A binder for this anti-sigma factor antagonist, from Actinomycetota, faces a mixed chemical problem. The site is largely helical, and its leucines, isoleucines and glycines lie among charged and hydroxyl-bearing residues. Nonpolar surface has to be covered without stranding polar groups away from water. All structures and binding effects described here are computed, and none has been measured.

The target sequence is: MHVRGGNIDVDTRSTCYGGAAQEGGQACMEIIKKAVGETPVIEVHGQIDLSNCYKLHEAINEEIEKGNYFMVVNLHKISYIDSSCLGVLLGGLEKVKKKAGALAVVGNPLVDRVLTLTGLTRIFPFHSTVNDAIANLKKIKSKD

The starting minibinder, 64 residues long, is: MSERARELARELARKYPEVREFFERAEEEPDPEEFTRRFIEEFERRGLSFEILRAFVEVMMLLQ

Modelled complex:
Amino acid sequence: MHVRGGNIDVDTRSTCYGGAAQEGGQACMEIIKKAVGETPVIEVHGQIDLSNCYKLHEAINEEIEKGNYFMVVNLHKISYIDSSCLGVLLGGLEKVKKKAGALAVVGNPLVDRVLTLTGLTRIFPFHSTVNDAIANLKKIKSKD
Amino acid sequence: MSERARELARELARKYPEVREFFERAEEEPDPEEFTRRFIEEFERRGLSFEILRAFVEVMMLLQ
């Protein structure tokens, strides 16, 4: 049976591709940018912490630079989140609110618990699915 | 409760005197969800900076 490159300890540390974090933080993370209609959706997989949260920061800022002030950050598939990630989300929210925009978060039970403990479920539009988040953003955008 | 959370809370109480009571009492609150709700209400009512909100979030994460 052939041993694949990802089985070796050295390869395991270096096998995180597609924007995943480097081995130094033990975090493996991937960002997938897509759109549903006109709404950008930034989907994050894996573990996000101080060592890789800059990638999420960049992904959010790229959308803002394009003039997209209504977006979804989909955290449904993350397995670890800390205060550095929350700081990135808050920074993004602050920037879009200055443009009368909104940044919605899609979570999972882990994200829900973290946002609840910090009060951020009241700060972010927070939803369990991307479709619900987009529907909410459309309501916010249509109001004057 | 960690010494780091206590030290950070003291530093932030000095840095942000307008919300000093929240940072000084965070460790002692028996109902963290109610405490957080009161903070968010003040944040919204007074138009406090996101810098202060981020500081509060950091303290609450360390206390967990």
């Amino acid at each position: 049976m052939h041993v694949r490159g990802g089985n070796i300890d050295v390869d395991t540390r270096s096998t995180c591709y597609g924007g995943a974090a480097q081995e130094g933080g033990q975090a493996c993370m991937e960002i997938i940018k897509k759109a549903v209609g006109e709404t950008p959706v930034i989907e994050v997989h894996g573990q996000i912490d101080l060592s890789n949260c800059y990638k999420l920061h960049e992904a959010i800022n790229e959308e803002i630079e394009k003039g997209n002030y209504f977006m979804v950050v989909n955290l449904h598939k993350i397995s670890y989140i800390d205060s550095s990630c929350l700081g990135v989300l808050l920074g993004g929210l602050e920037k879009v609110k200055k443009k009368a925009g909104a940044l919605a978060v899609v979570g999972n039970p882990l994200v829900d618990r973290v946002l609840t403990l910090t009060g951020l479920t009241r700060i972010f539009p927070f939803h369990s699915t991307v479709n619900d988040a987009i529907a909410n953003l459309k309501k916010i955008k249509s109001k004057d | 409760m960690s010494e780091r959370a206590r030290e950070l809370a003291r530093e932030l109480a000095r840095k942000y005197p307008e919300v000093r009571e929240f940072f000084e009492r965070a460790e002692e609150e028996p109902d963290p969800e109610e405490f957080t709700r009161r903070f968010i209400e003040e944040f919204e009512r007074r138009g406090l900076s996101f810098e202060i909100l981020r500081a509060f979030v950091e303290v609450m994460m360390l206390l967990q």

The binder meets the target mainly through its third and fourth helices. Helix 3 lies along the target's stretch from L117 to I123, while helix 4 runs from the target's K97 and E94, past L90 and L86, to D82. Each trial alters the reference, the best design so far, and is compared with it. Changes always name binder residues.

Trial 1 makes T36->E + V57->N + M61->Q. This form of the binder is predicted to grip the target far less tightly, and no reliable bound arrangement emerges. In the reference, T36 hydrogen-bonds to the backbone of target L117, V57 rests against target L86, T118 and L120, and M61 reaches target D82, S83, L86, V114 and T118. Polar amides probably suit this leucine-lined surface poorly, although the three changes cannot be separated.

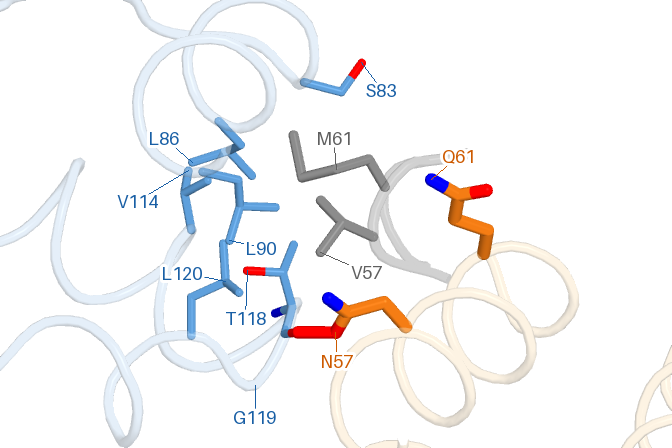
V57->N + M61->Q near target L86, V114, T118 and L120, with old side chains gray, new ones orange and target residues blue. These views use one predicted model apiece and draw its polar contacts as dashes; some don't hold up in repeat predictions, and the text doesn't count them.

Trial 2 makes M60->R, in helix 4. With this change, the binder is expected to bind more strongly. M60 only grazes target L117 and T118, whereas R60 lies against both and hydrogen-bonds to the L117 backbone. Arginine plausibly suits this spot because its long stem can cover surface while its tip donates hydrogen bonds. Binder R37 also loses its unfavorable closeness to target R122, though binder I40 gives up contact with target I123. This design becomes the reference.

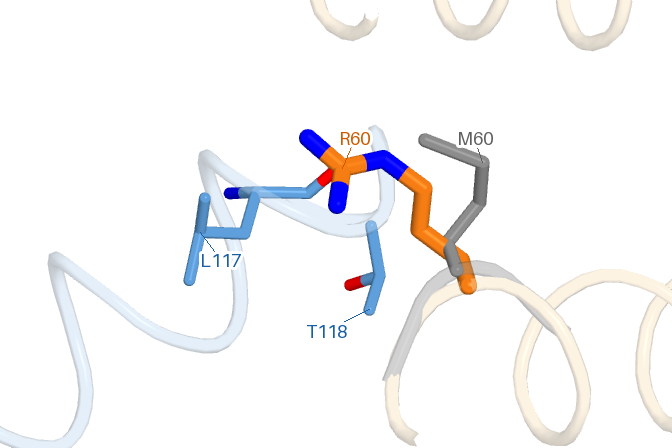
M60->R beside target L117 and T118.

Trial 3 makes R54->K. In essence, it leaves predicted binding as it was. Either side chain lies across target G87 and L90 from helix 4, and both offer a long stem with a positive tip. The reference keeps R54.

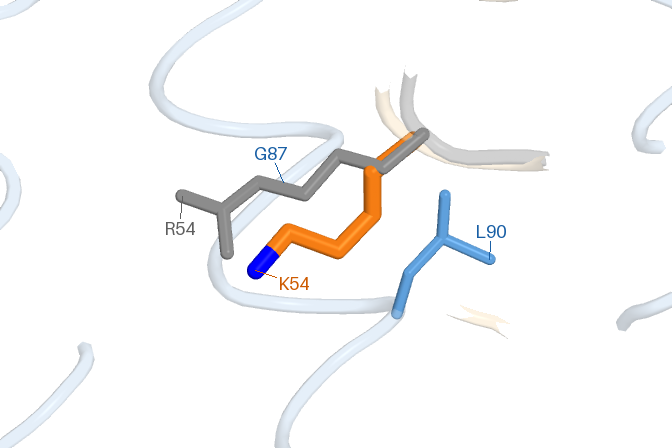
R54->K beside target G87 and L90.

Trial 4 makes R60->L. This form is predicted to hold the target much less tightly. L60 still touches target T118 but loses both the contact and the hydrogen bond with L117. A new salt bridge between binder E41 and target R122 does not compensate. Since arginine also outperforms methionine, this position appears to want reach and a polar tip more than plain hydrophobicity. R60 stays.

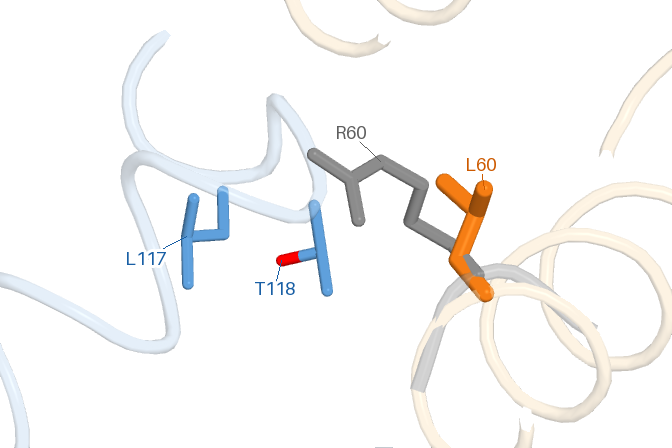
R60->L beside target L117 and T118.

Trial 5 makes T36->S + E44->Y + L53->I. So changed, the binder is expected to bind far more weakly. S36 keeps contact with target T118 and gains a hydrogen bond to the L117 backbone, while binder R60 loses its own. Y44 exchanges a salt bridge with target R122 for a bond to that residue's backbone and a contact with I123. I53 retains target L90 and I123 but no longer reaches L120. The lost charge pair and the altered branching at 53 are both plausible causes, and the set is discarded.

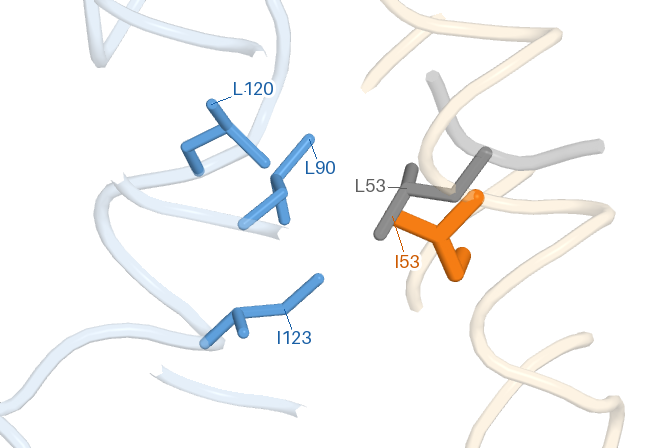
L53->I among target L90, L120 and I123.

Trial 6 makes F50->L. Its effect is to reduce predicted binding sharply, leaving no dependable model of the complex. F50, in helix 4, spreads its ring over target L90, L93 and E94. Leucine is also hydrophobic but is shorter and lacks a flat face, which suggests that size and shape matter here. The reference is unchanged.

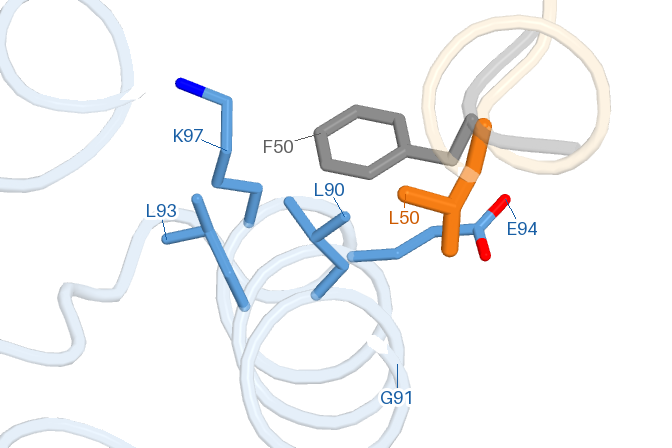
F50->L, laid onto the earlier design's pose, near target L90, L93, E94 and K97.

Trial 7 makes F50->Y + F56->W + E58->R, all in helix 4. This form is predicted to grip the target more tightly. Y50 preserves the ring contacts with target L90, L93 and E94. F56 only brushes target T118, but W56, whose indole carries an NH donor, hydrogen-bonds to its backbone. R58, like E58, hardly meets target S83. Elsewhere, binder E41 pairs with target R122, binder V57 gains target S83, and binder R60 lets go of target L117, so its hydrogen bond is evidently dispensable in this setting. No single change can take the credit, and all three enter the reference.

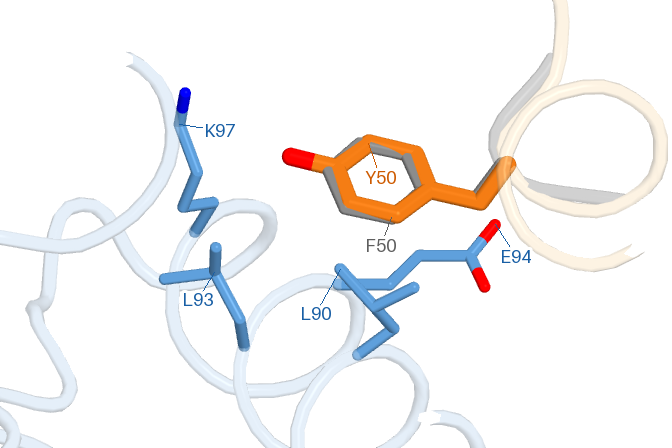
F50->Y near target L90, L93, E94 and K97.

Trial 8 makes E44->T + R54->F + M61->F. With these changes, the binder is expected to bind less strongly. T44 loses the salt bridge to target R122. F54 covers target S83, G87 and L90 but cannot form the salt bridge that R54 makes with target E94 in this reference. F61 keeps target D82, S83 and V114 while losing L86 and T118. The bonds from binder E41 and W56 also disappear. Added rings apparently do not repay these losses, and the reference stands.

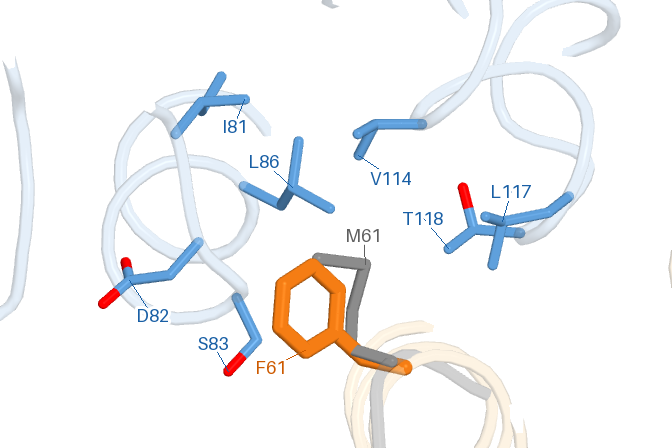
M61->F near target D82, S83, L86, V114 and T118.

Trial 9 makes Y50->K. The computed result is a large drop in binding. K50 touches only target E94, giving up L90 and L93, and forms no salt bridge despite the opposite charge. New hydrogen bonds from binder T36 and R54 to the target backbone do not rescue it. Together with the leucine result, this points to a need for an aromatic ring, and Y50 is retained.

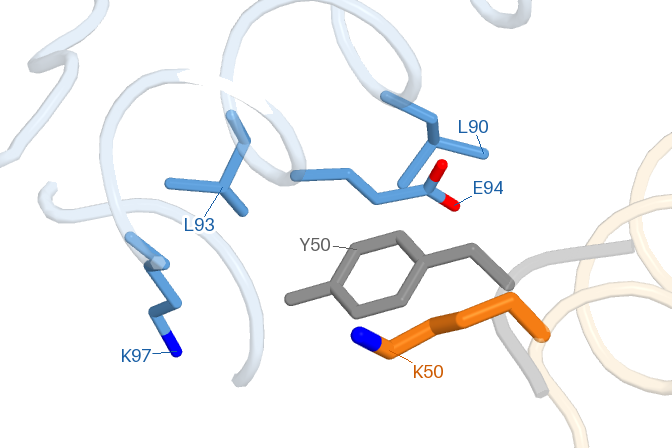
Y50->K near target L90, L93, E94 and K97.

Trial 10 makes M61->H. This form is predicted to grip the target far less tightly. H61 stays beside target D82 and S83 but loses L86, V114 and T118, and binder W56 loses its hydrogen bond. The flexible, nonpolar methionine seems to reach surface that a rigid ring misses, as the lost contacts of F61 also suggest. M61 is kept.

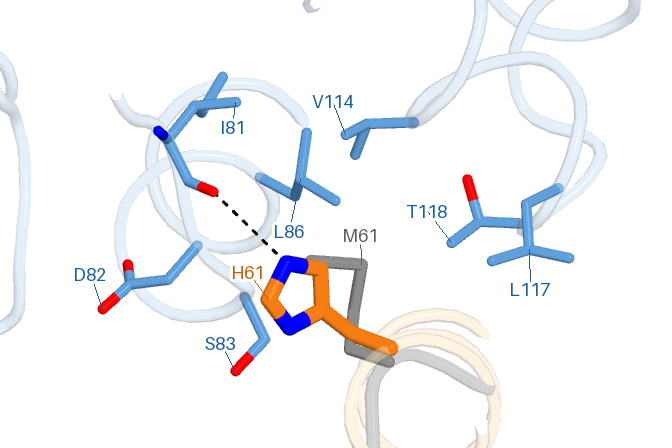
M61->H near target D82, S83, L86, V114 and T118.

Trial 11 makes F43->Y + Y50->K + L53->A. Altered this way, the binder is expected to bind much more weakly, and it finds no convincing placement. In the reference, F43 touches target I123 from helix 3, and L53 sits among target L90, L120 and I123. Alanine would probably leave a gap there, but K50 is already very costly alone, so the other two changes cannot be judged. None is adopted.

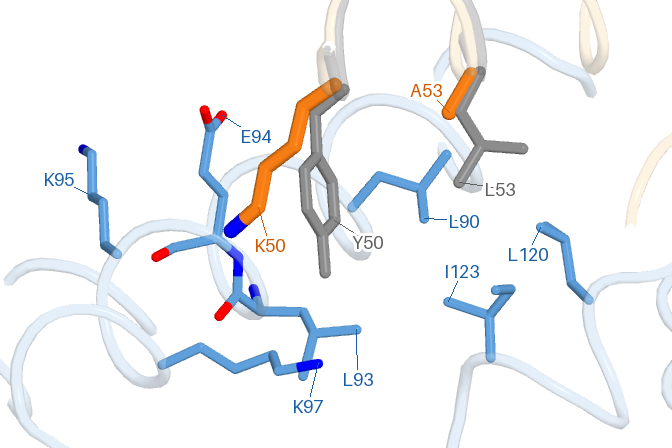
Y50->K + L53->A, laid onto the earlier design's pose, near target L90, L93, E94, L120 and I123.

Trial 12 makes I40->E + V57->F + M61->W. Together they cut predicted binding severely, and the bound structure is too uncertain to read. I40 ordinarily lies against target G119, R122 and I123, where glutamate could bury a charge. Large rings at 57 and 61 may crowd target L86 and T118. These explanations remain conjecture, and the reference is kept.

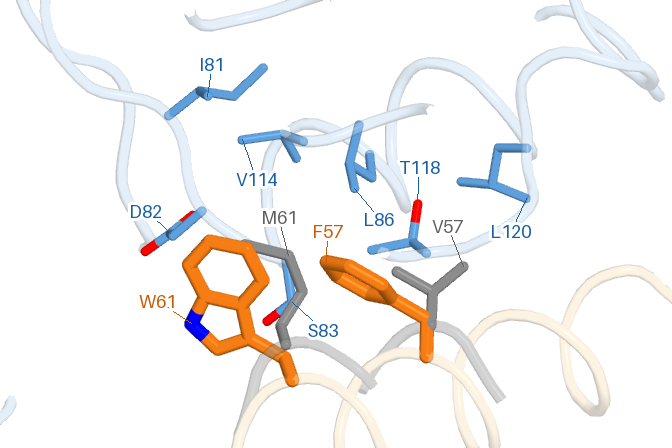
V57->F + M61->W near target S83, L86, V114, T118 and L120.

Trial 13 makes E51->S. This form is predicted to grip the target about as tightly. Although position 51 belongs to helix 4, neither side chain has a persistent target contact, which probably explains the tolerance. The reference keeps E51.

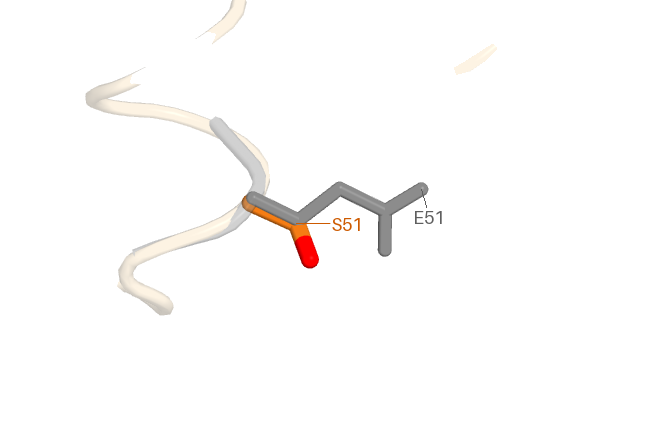
E51->S, with no target residue close enough to be drawn.

Trial 14 makes E7->R + F35->I + E41->D. With these changes, the binder is expected to bind about as strongly. Position 7, in helix 1, and position 35, in helix 3, make no lasting target contact before or after. D41 is shorter than E41 yet maintains the salt bridge to target R122, so either acid appears to serve. The set is not carried forward.

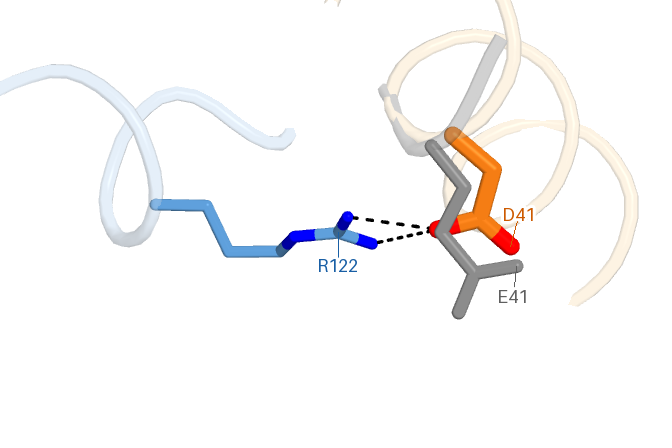
E41->D beside target R122.

Trial 15 makes P32->L + E51->S + R54->K. Their net effect is to leave predicted binding much as it was. Positions 32 and 51 stay clear of the target, and K54 keeps target G87 and L90 without the salt bridge to E94. Binder W56 loses its hydrogen bond to target T118 while binder R60 regains one to L117, perhaps an even exchange. The reference stands.

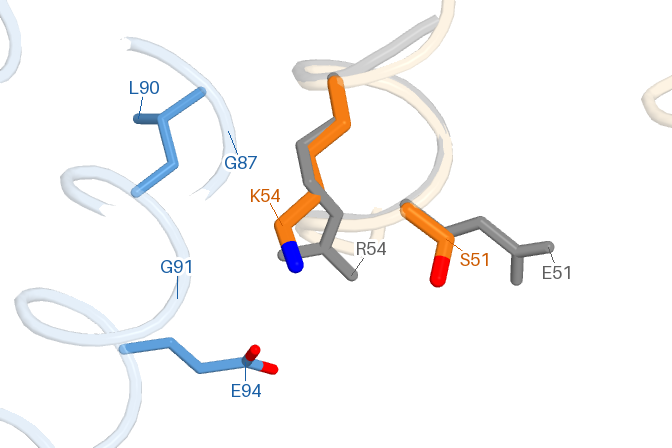
R54->K + E51->S near target G87, L90, G91 and E94.

Trial 16 makes E44->W, in helix 3. This form is predicted to hold the target far less tightly. W44 touches target I123 but gives up the salt bridge to R122. Binder E41 loses its bridge too, and binder R37 now lies near that same positive charge. Every replacement tried at 44 removes the acid and accompanies weaker predicted binding, and this isolated change is the best evidence that the charge pair matters. E44 remains.

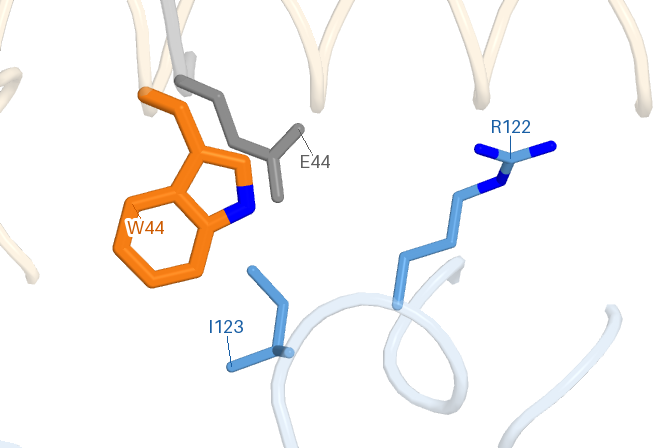
E44->W beside target R122 and I123.

Trial 17 makes R54->K, now in the reference containing Y50, W56 and R58. The binder is expected to bind about as strongly. K54 keeps target L90 but loses G87 and the salt bridge to E94, and binder E51 ends up near that like-charged residue. The contacts do not explain why this costs so little, but the bridge appears optional. R54 is retained.

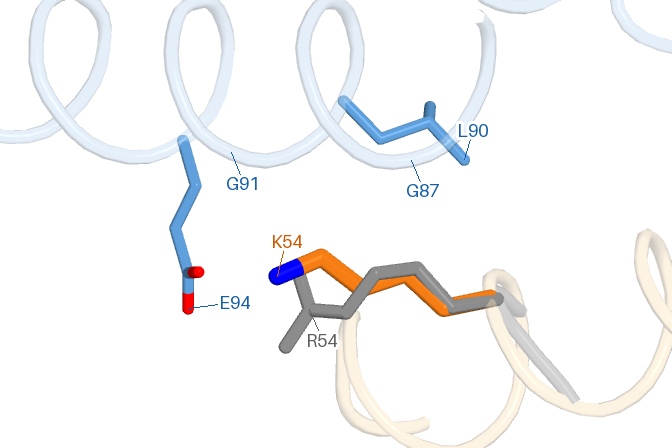
R54->K near target G87, L90, G91 and E94.

Trial 18 makes L53->V + R54->H + W56->Q. The predicted effect is a steep loss of binding, with no trustworthy bound structure. Valine may be too short for the space that L53 fills among target L90, L120 and I123. Histidine lacks the reach of R54 toward target E94, and glutamine removes the indole that bonds to target T118. The individual costs are unknown, and the set is dropped.

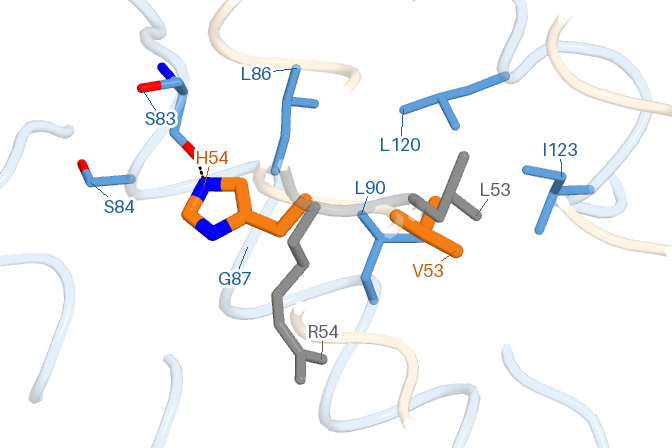
R54->H + L53->V near target G87, L90, L120 and I123.

The best design overall is that of trial 7, which differs from the start by F50->Y + F56->W + E58->R + M60->R. It is predicted to bind more strongly than the starting binder, and its interface is modelled with confidence.

Its sequence is: MSERARELARELARKYPEVREFFERAEEEPDPEEFTRRFIEEFERRGLSYEILRAWVRVRMLLQ

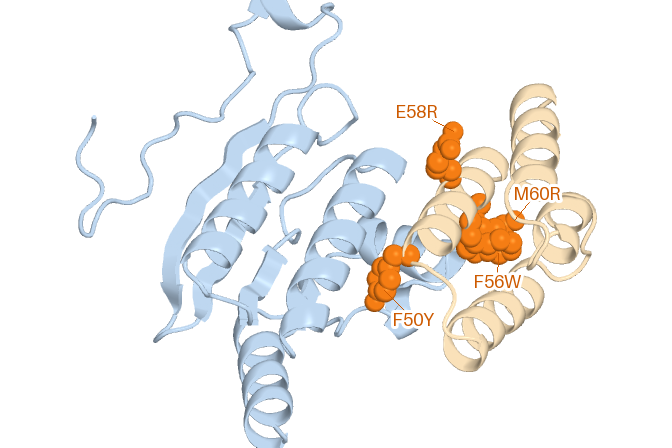
The final complex, with the target pale blue, the binder pale orange and side chains that differ from the start shown as orange spheres.

The predictions favor a binder that covers this target's leucines with well-fitted nonpolar side chains and meets the nearby polar groups with suitable partners. Binder position 50 calls for an aromatic ring, phenylalanine or tyrosine, over target L90 and L93, and position 61 for a flexible methionine reaching L86 and V114. Binder I40, L53 and V57 complete the nonpolar contact and seem best preserved, though they are varied only alongside other changes.

Around that center, the predictions favor glutamate at binder 44 facing target R122, with either acid at 41. Arginine is preferred at 60, near target L117 and T118, and W56 offers a backbone hydrogen bond, though its separate value is untested. Position 54 accepts arginine or lysine, and 51 tolerates serine. The changes to avoid are leucine or lysine at 50, leucine at 60, histidine at 61 and an aromatic in place of the acid at 44. Smaller side chains at 53, and polar or bulky ones at 57 and 61, also warrant caution.